The starting design is an antibody Fv modelled against a Halobacterial output domain-containing protein from Halobacteria. It sits across the end of a target helix, the acidic loop that follows, and the neighbouring strands.

Target sequence: MSSAPTGHGSSTDLVVELVETLEAAGLDRDEYRLYDYVDVEALEQLLTDSNSDIEVRVTVAGVQIAVTPTGVDVLQDGSASTSE

Starting design: VH: EVQLLESGGGLVQPGGSLRLSCAASGFTLSDYSMSWVRQAPGKGLEWVSSIFRYGDNTYYADSVKGRFTISRDNSKNTLYLQMNSLRAEDTAVYYCARINQDEGQPGKPMDVWGQGTTVTVSS VL: QAVLTQPASLSASPGASASLTCTLRSGINVGKYIIYWYQQKPGSPPQYLLRYLTDSNKQQGSGVPSRFSGSKDASANAGILLISGLQSEDEADYYCMIWHSKSTVFGGGTKLTVL

Predicted structure:
Amino acid sequence: MSSAPTGHGSSTDLVVELVETLEAAGLDRDEYRLYDYVDVEALEQLLTDSNSDIEVRVTVAGVQIAVTPTGVDVLQDGSASTSE
Amino acid sequence: EVQLLESGGGLVQPGGSLRLSCAASGFTLSDYSMSWVRQAPGKGLEWVSSIFRYGDNTYYADSVKGRFTISRDNSKNTLYLQMNSLRAEDTAVYYCARINQDEGQPGKPMDVWGQGTTVTVSS
Amino acid sequence: QAVLTQPASLSASPGASASLTCTLRSGINVGKYIIYWYQQKPGSPPQYLLRYLTDSNKQQGSGVPSRFSGSKDASANAGILLISGLQSEDEADYYCMIWHSKSTVFGGGTKLTVL
């Protein structure tokens, strides 16, 4: 568990990228509470510990996103799991 | 009947000031984010400024930062644009627009527009 | 270097379809952005048509005919407004819009002529 950061760096960097991706998709930060949908610290640890192939899918207020060690993206239809 | 009505446009010299008003009816202005969008004669739409419903956060186009101030008076159900240090390139029709957002749905379209008020900056 | 680029004009025949493009600048991924479309007829304010993020996250504006639809072409990095069954009243200027870098950004607009 060496010093190399993920593509996201710290949990602060992941929060910023999540918020910016959601803003582009039409959600202001005041319209949801990110913690209600994802434990960012746990997610960051999972991404840091993974070798490269993990994709975590989260639905935030109707927007489906994918988080990988390299970034945050909006999931396209047909590849997204429904939130549960 | 949801409506927006702009007023306060007119002819002004470069360096002058105007205050535009946008009276809202048929809805409570404080429930919505609001925008000003302008259109110079024969040109396309250019966003000027927005004020968001939560926290009254304000955003400005680079071309107007430091010169224009968006504000609202929720008790009068009215949006304002204070325009200072006006320039010839500020000549346009100014529209106010309501940003509608359904809870739990992404997206913030400008779903209601006023008729516009004309600002002419000319020496 | 414009954030959004639209062709200045497009012509199509009545009854045909028109595909209006809104291309995002290189480095801005269309897949992340909700794309809004507006119609403006001469002498009138713009009117909201629709928004599109994905097929499962889209909205038709109130009273907008279903022959107006949105999509994306990922390989072209573009939003698409499709107008099928063109009618003479569809002759108008069409603008795309996104929220980017704490700014609302409009495309330059496309004048659609129906002839």
């Amino acid at each position: 568990m060496s010093s190399a950061p993920t593509g996201h760096g710290s949990s602060t960097d992941l929060v910023v990228e999540l918020v910016e991706t959601l803003e582009a998709a039409g959600l202001d930060r005041d319209e949801y509470r990110l913690y209600d949908y994802v434990d960012v610290e746990a997610l960051e640890q999972l991404l840091t510990d993974s070798n490269s192939d993990i994709e975590v899918r989260v639905t935030v207020a109707g927007v489906q996103i994918a988080v990988t060690p390299t970034g945050v993206d909006v999931l396209q239809d047909g590849s997204a799991s429904t939130s549960e | 009947e949801v409506q927006l009505l702009e007023s306060g446009g007119g002819l002004v010299q470069p360096g002058g000031s105007l205050r535009l008003s946008c009276a809202a009816s048929g809805f409570t202005l404080s429930d919505y984010s609001m925008s000003w969008v302008r259109q110079a004669p024969g040109k396309g739409l250019e966003w000027v400024s927005s004020i968001f419903r939560y926290g009254d956060n304000t955003y400005y186009a680079d071309s107007v930062k430091g010169r224009f101030t968006i504000s609202r008076d929720n008790s009068k159900n009215t949006l304002y644009l204070q325009m200072n240090s006006l320039r010839a390139e500020d000549t346009a029709v100014y529209y106010c627009a309501r940003i509608n957002q359904d809870e739990g749905q992404p997206g913030k379209p400008m779903d209601v527009w006023g008729q516009g008020t004309t600002v002419t900056v000319s020496s | 270097q414009a954030v959004l680029t639209q062709p200045a004009s497009l012509s199509a025949s009545p009854g045909a379809s028109a595909s209006l493009t809104c291309t995002l600048r290189s480095g801005i991924n269309v897949g992340k952005y909700i794309i809004y479309w507006y119609q403006q007829k001469p002498g009138s304010p713009p009117q909201y048509l629709l928004r599109y993020l994905t097929d499962s996250n889209k909205q038709q504006g109130s009273g907008v005919p279903s022959r107006f639809s949105g999509s994306k072409d990922a390989s072209a990095n573009a939003g698409i407004l499709l107008i099928s069954g063109l009618q003479s009243e569809d002759e108008a200027d069409y603008y795309c819009m996104i929220w980017h870098s704490k700014s609302t950004v409009f495309g330059g607009g496309t004048k659609l002529t129906v002839l």

Binder residues are marked VH or VL and numbered sequentially along each chain, not by an antibody scheme. All structures and outcomes described here are computed predictions that have not been verified by measurement.

VH covers the acidic loop: F52 and K108 meet target D28, Y54 lies against target D30, and Q101 against target E31. VH P106 rests on target V63, and VH G107 forms a backbone hydrogen bond with target G26. VL holds the helix, with K32, Y33 and I34 around target A24 and A25, and W99 against target E23. Its CDR-L2 reaches target G62, V74 and D77. Each step makes one mutation in the incumbent, the best design so far.

Step 1 gives the VL T54R variant, predicted to be a far worse binder than the incumbent. The threonine in CDR-L2 hydrogen-bonds to target D77, whereas the variant has no reliable placement on the target. Although arginine would complement the aspartate's charge, it may be too long for this site. Threonine stays.

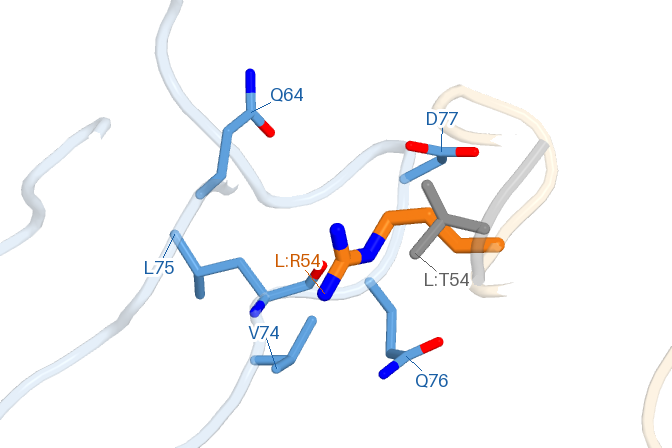
VL T54R, overlaid on the earlier pose, with the old side chain in gray, the new in orange, and target Q64, V74, L75, Q76 and D77 in blue. Throughout, dashed lines are the polar contacts of just the one model drawn; a bond that most other predictions lack is treated as absent in the text.

In step 2, the expected effect of VH Q101N on affinity is beneficial. The CDR-H3 glutamine lies against target E31, while asparagine, one methylene shorter, hydrogen-bonds to it. The shorter amide may be better placed in this background, even though VL K102 now approaches the like charge of target R29. The variant becomes the incumbent.

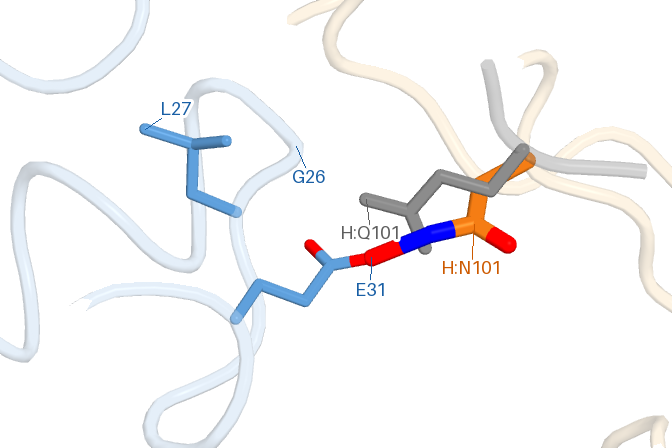
VH Q101N beside target G26, L27 and E31.

Step 3 concerns VL W99N. It is predicted to hurt binding severely. The CDR-L3 tryptophan lies against E23 on the target helix, and with asparagine the Fv cannot be positioned with confidence. A small amide probably cannot replace the broad surface that an indole ring offers to the glutamate side chain. Tryptophan is retained.

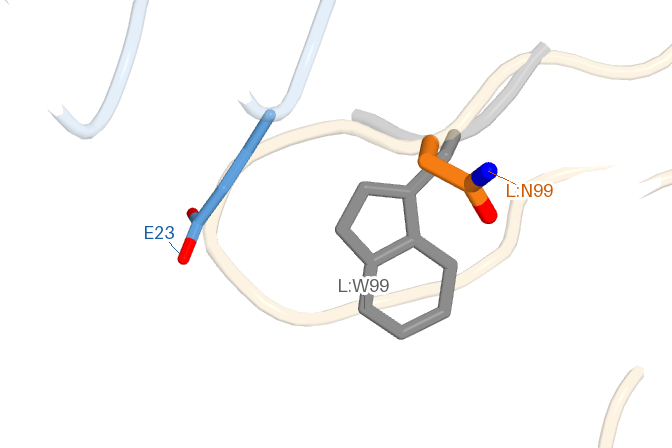
VL W99N beside target E23.

Engineered into the incumbent in step 4, VH N101R greatly loosens modelled binding. Asparagine hydrogen-bonds to target E31, and arginine could in principle form a salt bridge there, yet no convincing complex emerges. The position seems to lack room for so long a side chain, and asparagine remains.

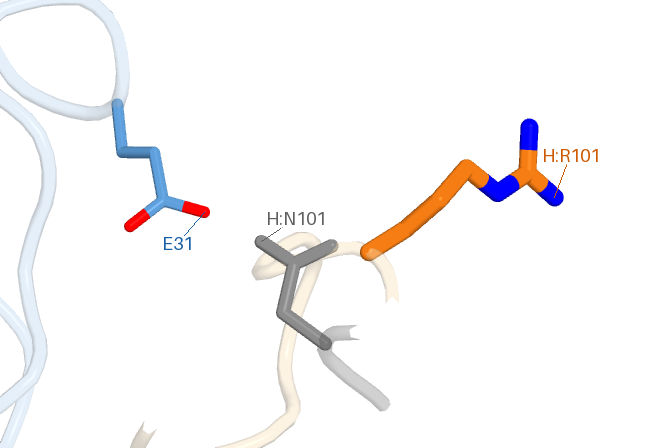
VH N101R, overlaid on the earlier pose, with target E31.

According to the structural model, VH P106S in step 5 sharply decreases binding. In the incumbent, this CDR-H3 proline nestles against target G26, L27 and V63; the serine variant's placement is uncertain. Serine removes both a nonpolar ring and a restraint on the loop backbone, and either loss could account for the result. Proline is kept.

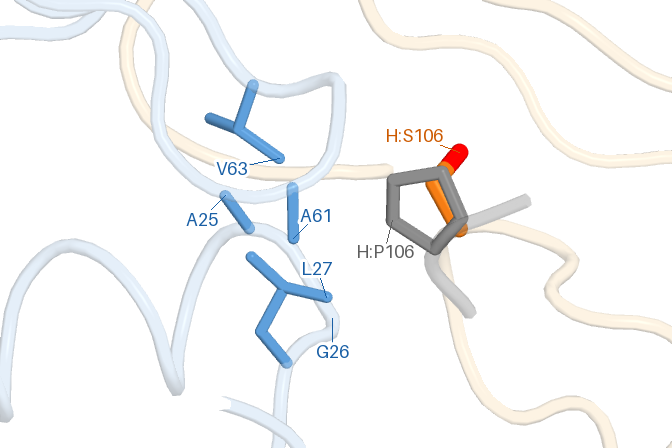
VH P106S, overlaid on the earlier pose, with target A25, G26, L27, A61 and V63.

With VH N57R in step 6, the computed association seems to improve. The CDR-H2 asparagine has no persistent target contact, but arginine forms salt bridges with target D28 and D30. These apparently outweigh its proximity to target R29 and the loss of a salt bridge between VH R53 and target E31. The like-charge approach of VL K102 to target R29 also disappears. The mutation is carried forward.

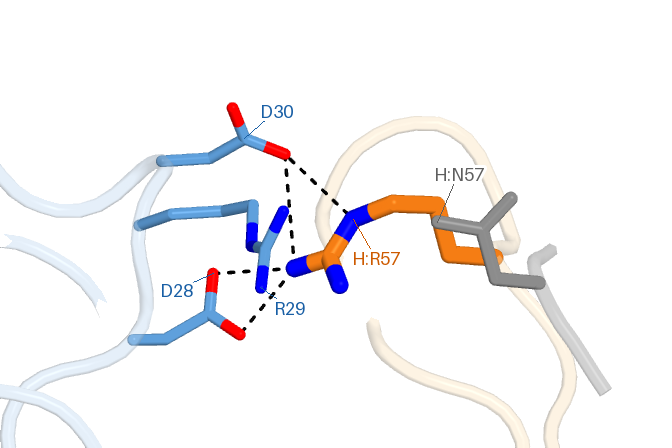
VH N57R beside target D28, R29 and D30.

The VH K108S variant of step 7 is predicted to be a much poorer binder than the incumbent. This CDR-H3 lysine hydrogen-bonds to the backbone of target G26, lies along target D28 and forms a salt bridge with target E31. Serine has neither its reach nor its charge, which plausibly explains why the variant finds no well-defined binding mode. Lysine stays.

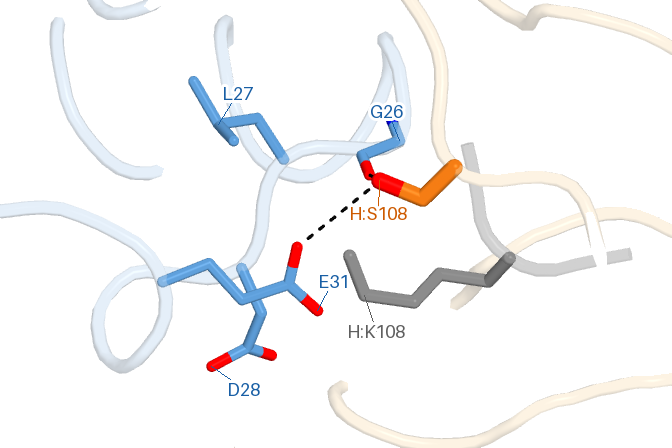
VH K108S beside target G26, L27, D28 and E31.

For VL D55K in step 8, no effect on affinity is expected. Both aspartate and lysine at this CDR-L2 position hydrogen-bond to target D77 through their backbone. A main-chain contact can survive a reversal of side-chain charge, which may explain the tolerance. The incumbent is unchanged.

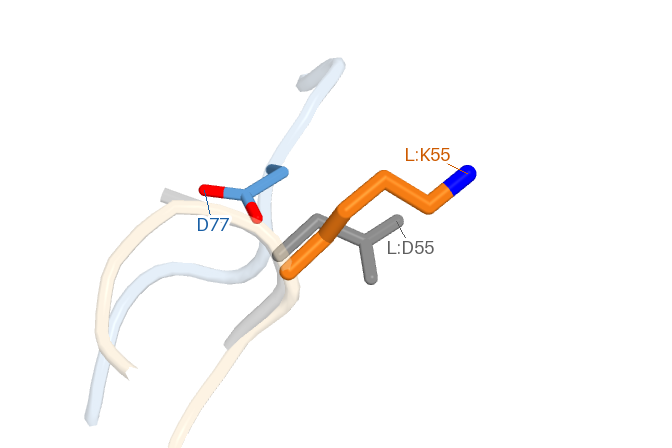
VL D55K beside target D77.

Step 9 turns to VL N57W. In the model, it hurts binding badly. The CDR-L2 asparagine hydrogen-bonds to the backbone of target G62, and the tryptophan variant cannot be placed reliably. A bulky ring probably does not fit so close to the target's main chain. The mutation is dropped.

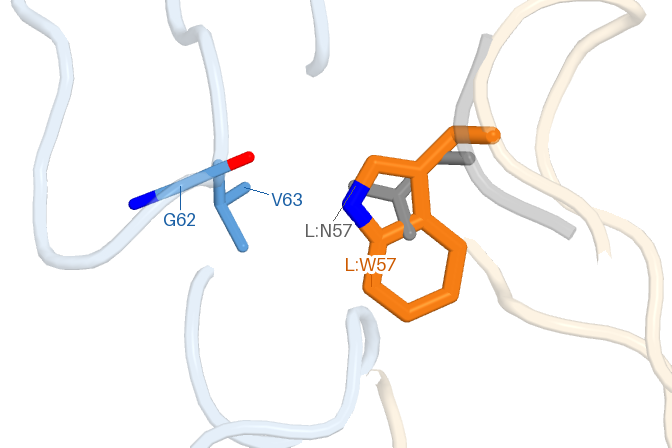
VL N57W, overlaid on the earlier pose, with target G62 and V63.

Introduced in step 10, VL I34M tightens predicted binding. Both residues at this CDR-L1 position share a backbone hydrogen bond with target A24 and rest against target A25, so the contacts do not explain the gain. The flexible, unbranched methionine may simply fit the helix end more comfortably. This variant becomes the incumbent.

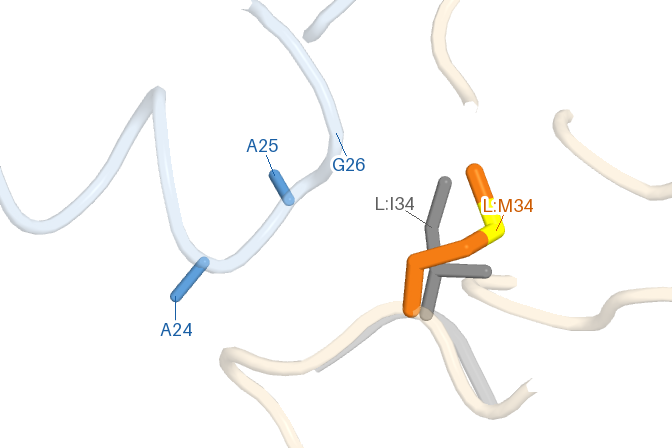
VL I34M beside target A24, A25 and G26.

In step 11, the model indicates that VL T104Y leaves binding essentially unaffected. Neither threonine nor tyrosine at this CDR-L3 position keeps in contact with the target, so the added ring seems to have no partner there. Threonine is retained.

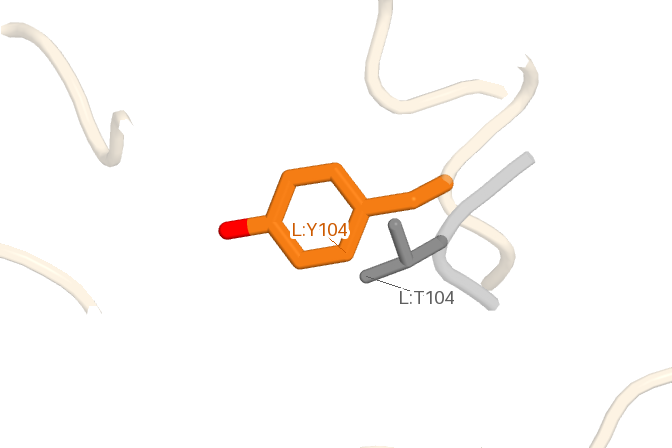
VL T104Y, with no target residue near enough to be drawn.

With VH N101Q in step 12, the modelled association seems to hold. By now the asparagine only grazes target E31, and the restored glutamine lies against it. VH R53 regains its salt bridge with target E31, while VH K108 loses its own, along with its hydrogen bond to target G26. These changes may offset one another, and the advantage of asparagine in step 2 appears to depend on the surrounding sequence. The incumbent keeps asparagine.

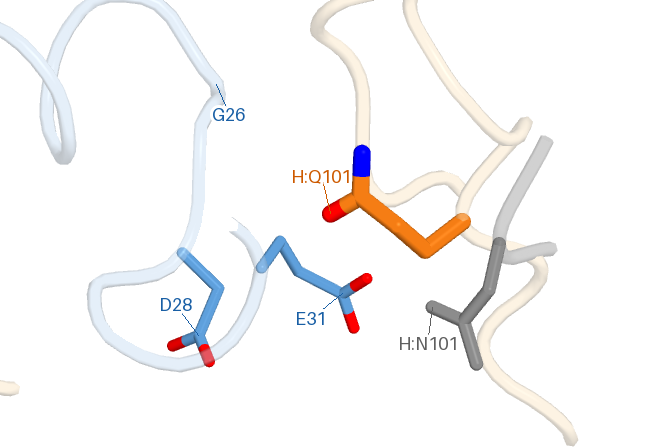
VH N101Q beside target G26, D28 and E31.

Step 13 yields VH E103D, predicted to be about as good a binder as the incumbent. Although it lies in CDR-H3, this position makes no lasting target contact with either acid. Shortening the side chain while keeping its charge probably changes little at the interface, and glutamate stays.

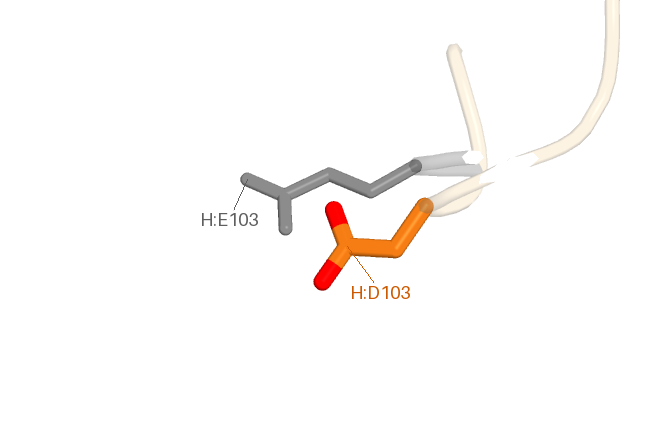
VH E103D, with no target residue near enough to be drawn.

The expected effect of VH F52Y on affinity, in step 14, is negligible. Either CDR-H2 ring lies against target D28. The shared aromatic surface appears to supply the contact, with no evident benefit from the hydroxyl. Phenylalanine remains.

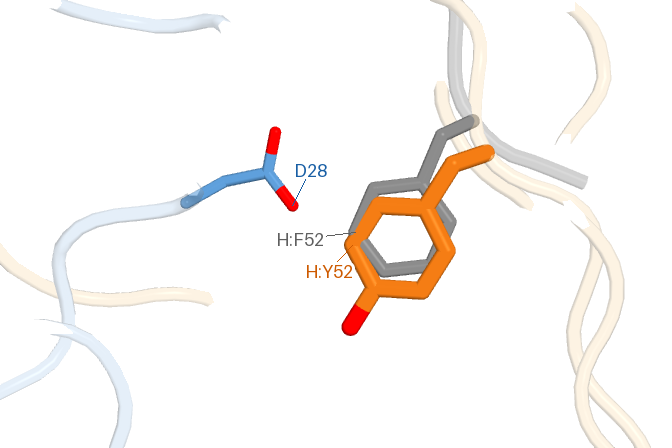
VH F52Y beside target D28.

Step 15 concerns VL G31Y. It does not appreciably change predicted binding. The CDR-L1 glycine only brushes target V74 and Q76, whereas tyrosine settles against Q76. Contact with this polar loop residue seems to be worth little, and the mutation is not carried forward.

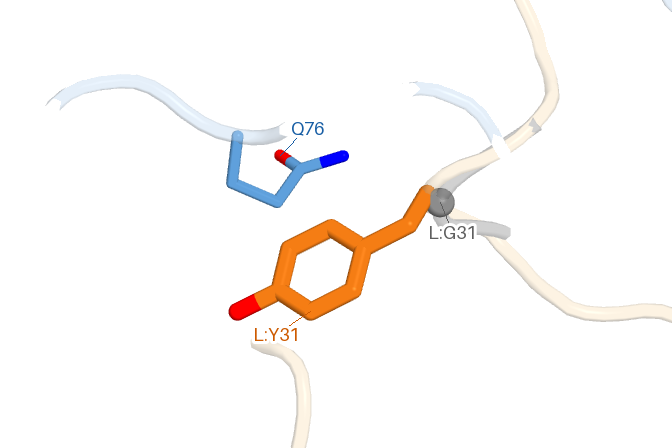
VL G31Y beside target Q76.

Built into the incumbent in step 16, VL M34D greatly loosens computed binding. Methionine covers target A25 while its backbone hydrogen-bonds to target A24; aspartate gives no dependable arrangement of the complex. A carboxylate would probably be costly to bury against alanine, particularly near the exposed carbonyls at the end of a helix. Methionine is kept.

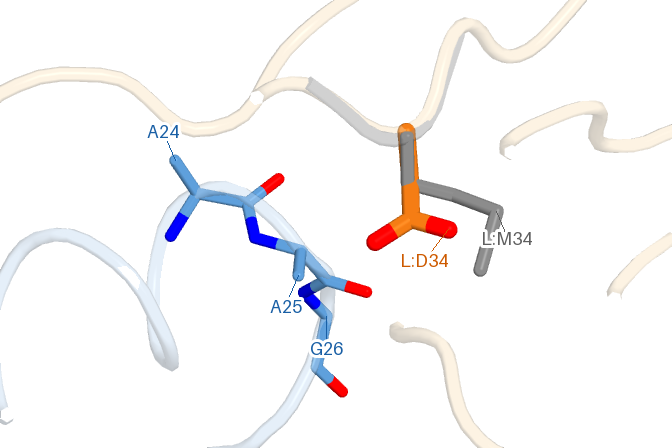
VL M34D, overlaid on the earlier pose, with target A24, A25 and G26.

According to the model, VL N57T in step 17 leaves binding about the same. The hydrogen bond to the backbone of target G62 gives way to a marginal contact. That bond therefore seems dispensable, which supports bulk as the cause of the loss with tryptophan in step 9. Asparagine stays.

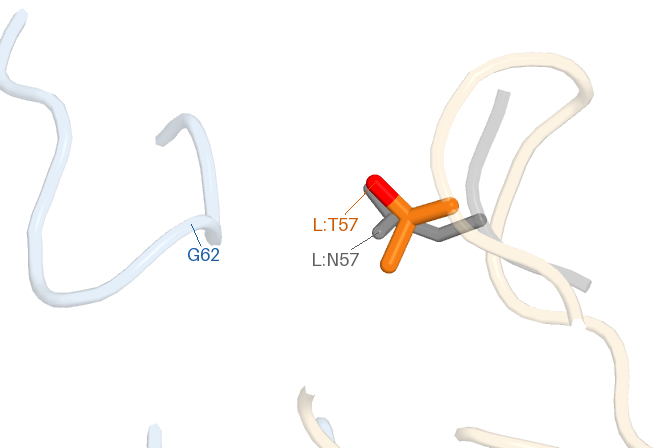
VL N57T beside target G62.

With VL G31N in step 18, the predicted association seems to hold. Where glycine skims target V74 and Q76, asparagine lies against Q76 and hydrogen-bonds to it through the binder backbone. As with tyrosine, the extra contact brings no clear gain, perhaps because it only replaces interactions with water. The incumbent stands.

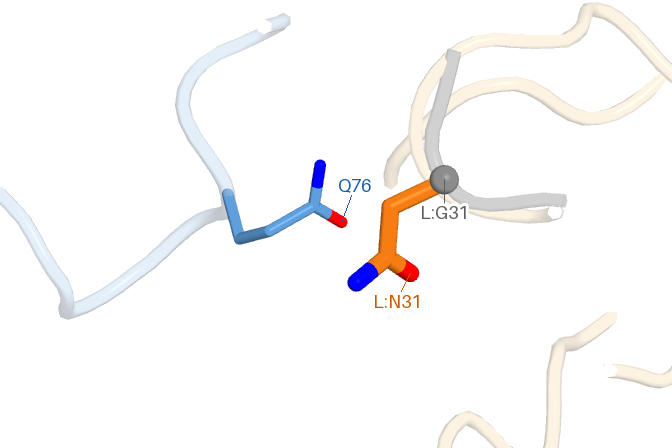
VL G31N beside target Q76.

The best design overall is the variant from step 10, which carries VH Q101N, VH N57R and VL I34M. It is predicted to bind far better than the starting design, and its interface is modelled with confidence.

Final design: VH: EVQLLESGGGLVQPGGSLRLSCAASGFTLSDYSMSWVRQAPGKGLEWVSSIFRYGDRTYYADSVKGRFTISRDNSKNTLYLQMNSLRAEDTAVYYCARINNDEGQPGKPMDVWGQGTTVTVSS VL: QAVLTQPASLSASPGASASLTCTLRSGINVGKYMIYWYQQKPGSPPQYLLRYLTDSNKQQGSGVPSRFSGSKDASANAGILLISGLQSEDEADYYCMIWHSKSTVFGGGTKLTVL

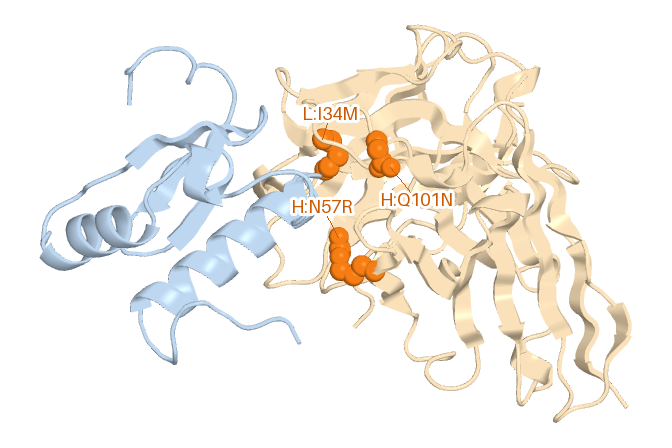
The final complex, with the target in pale blue, the binder in pale orange, and the side chains that differ from the start as orange spheres.

The predictions favor a binder that meets the target's acidic loop with long, positive side chains: arginine at VH 57 for target D28 and D30, and lysine at VH 108 for target G26, D28 and E31. Nearby, VH 52 accepts phenylalanine or tyrosine, and VH 101 suits a neutral amide, with asparagine ahead in only one of the two backgrounds compared. Around the helix end, the predictions favor nonpolar surfaces: tryptophan at VL 99 against target E23, methionine over isoleucine at VL 34 against target A25, and proline at VH 106 against target L27 and V63. Backbone hydrogen bonds from VL K32, VL M34 and VH G107 to target A24 through G26 accompany this packing. In CDR-L2, compact polar residues fare well, namely threonine at VL 54 and asparagine or threonine at VL 57.

The predictions argue against replacing VL W99, VH P106 or VH K108 with small polar residues, and against aspartate at VL 34 or a bulky ring at VL 57. A nearby target acid is not sufficient reason to add positive charge, since arginine is strongly disfavored at VL 54 and VH 101, and lysine gains nothing at VL 55. The mutations tried at VL 31, VL 104 and VH 103 are tolerated but offer no predicted advantage.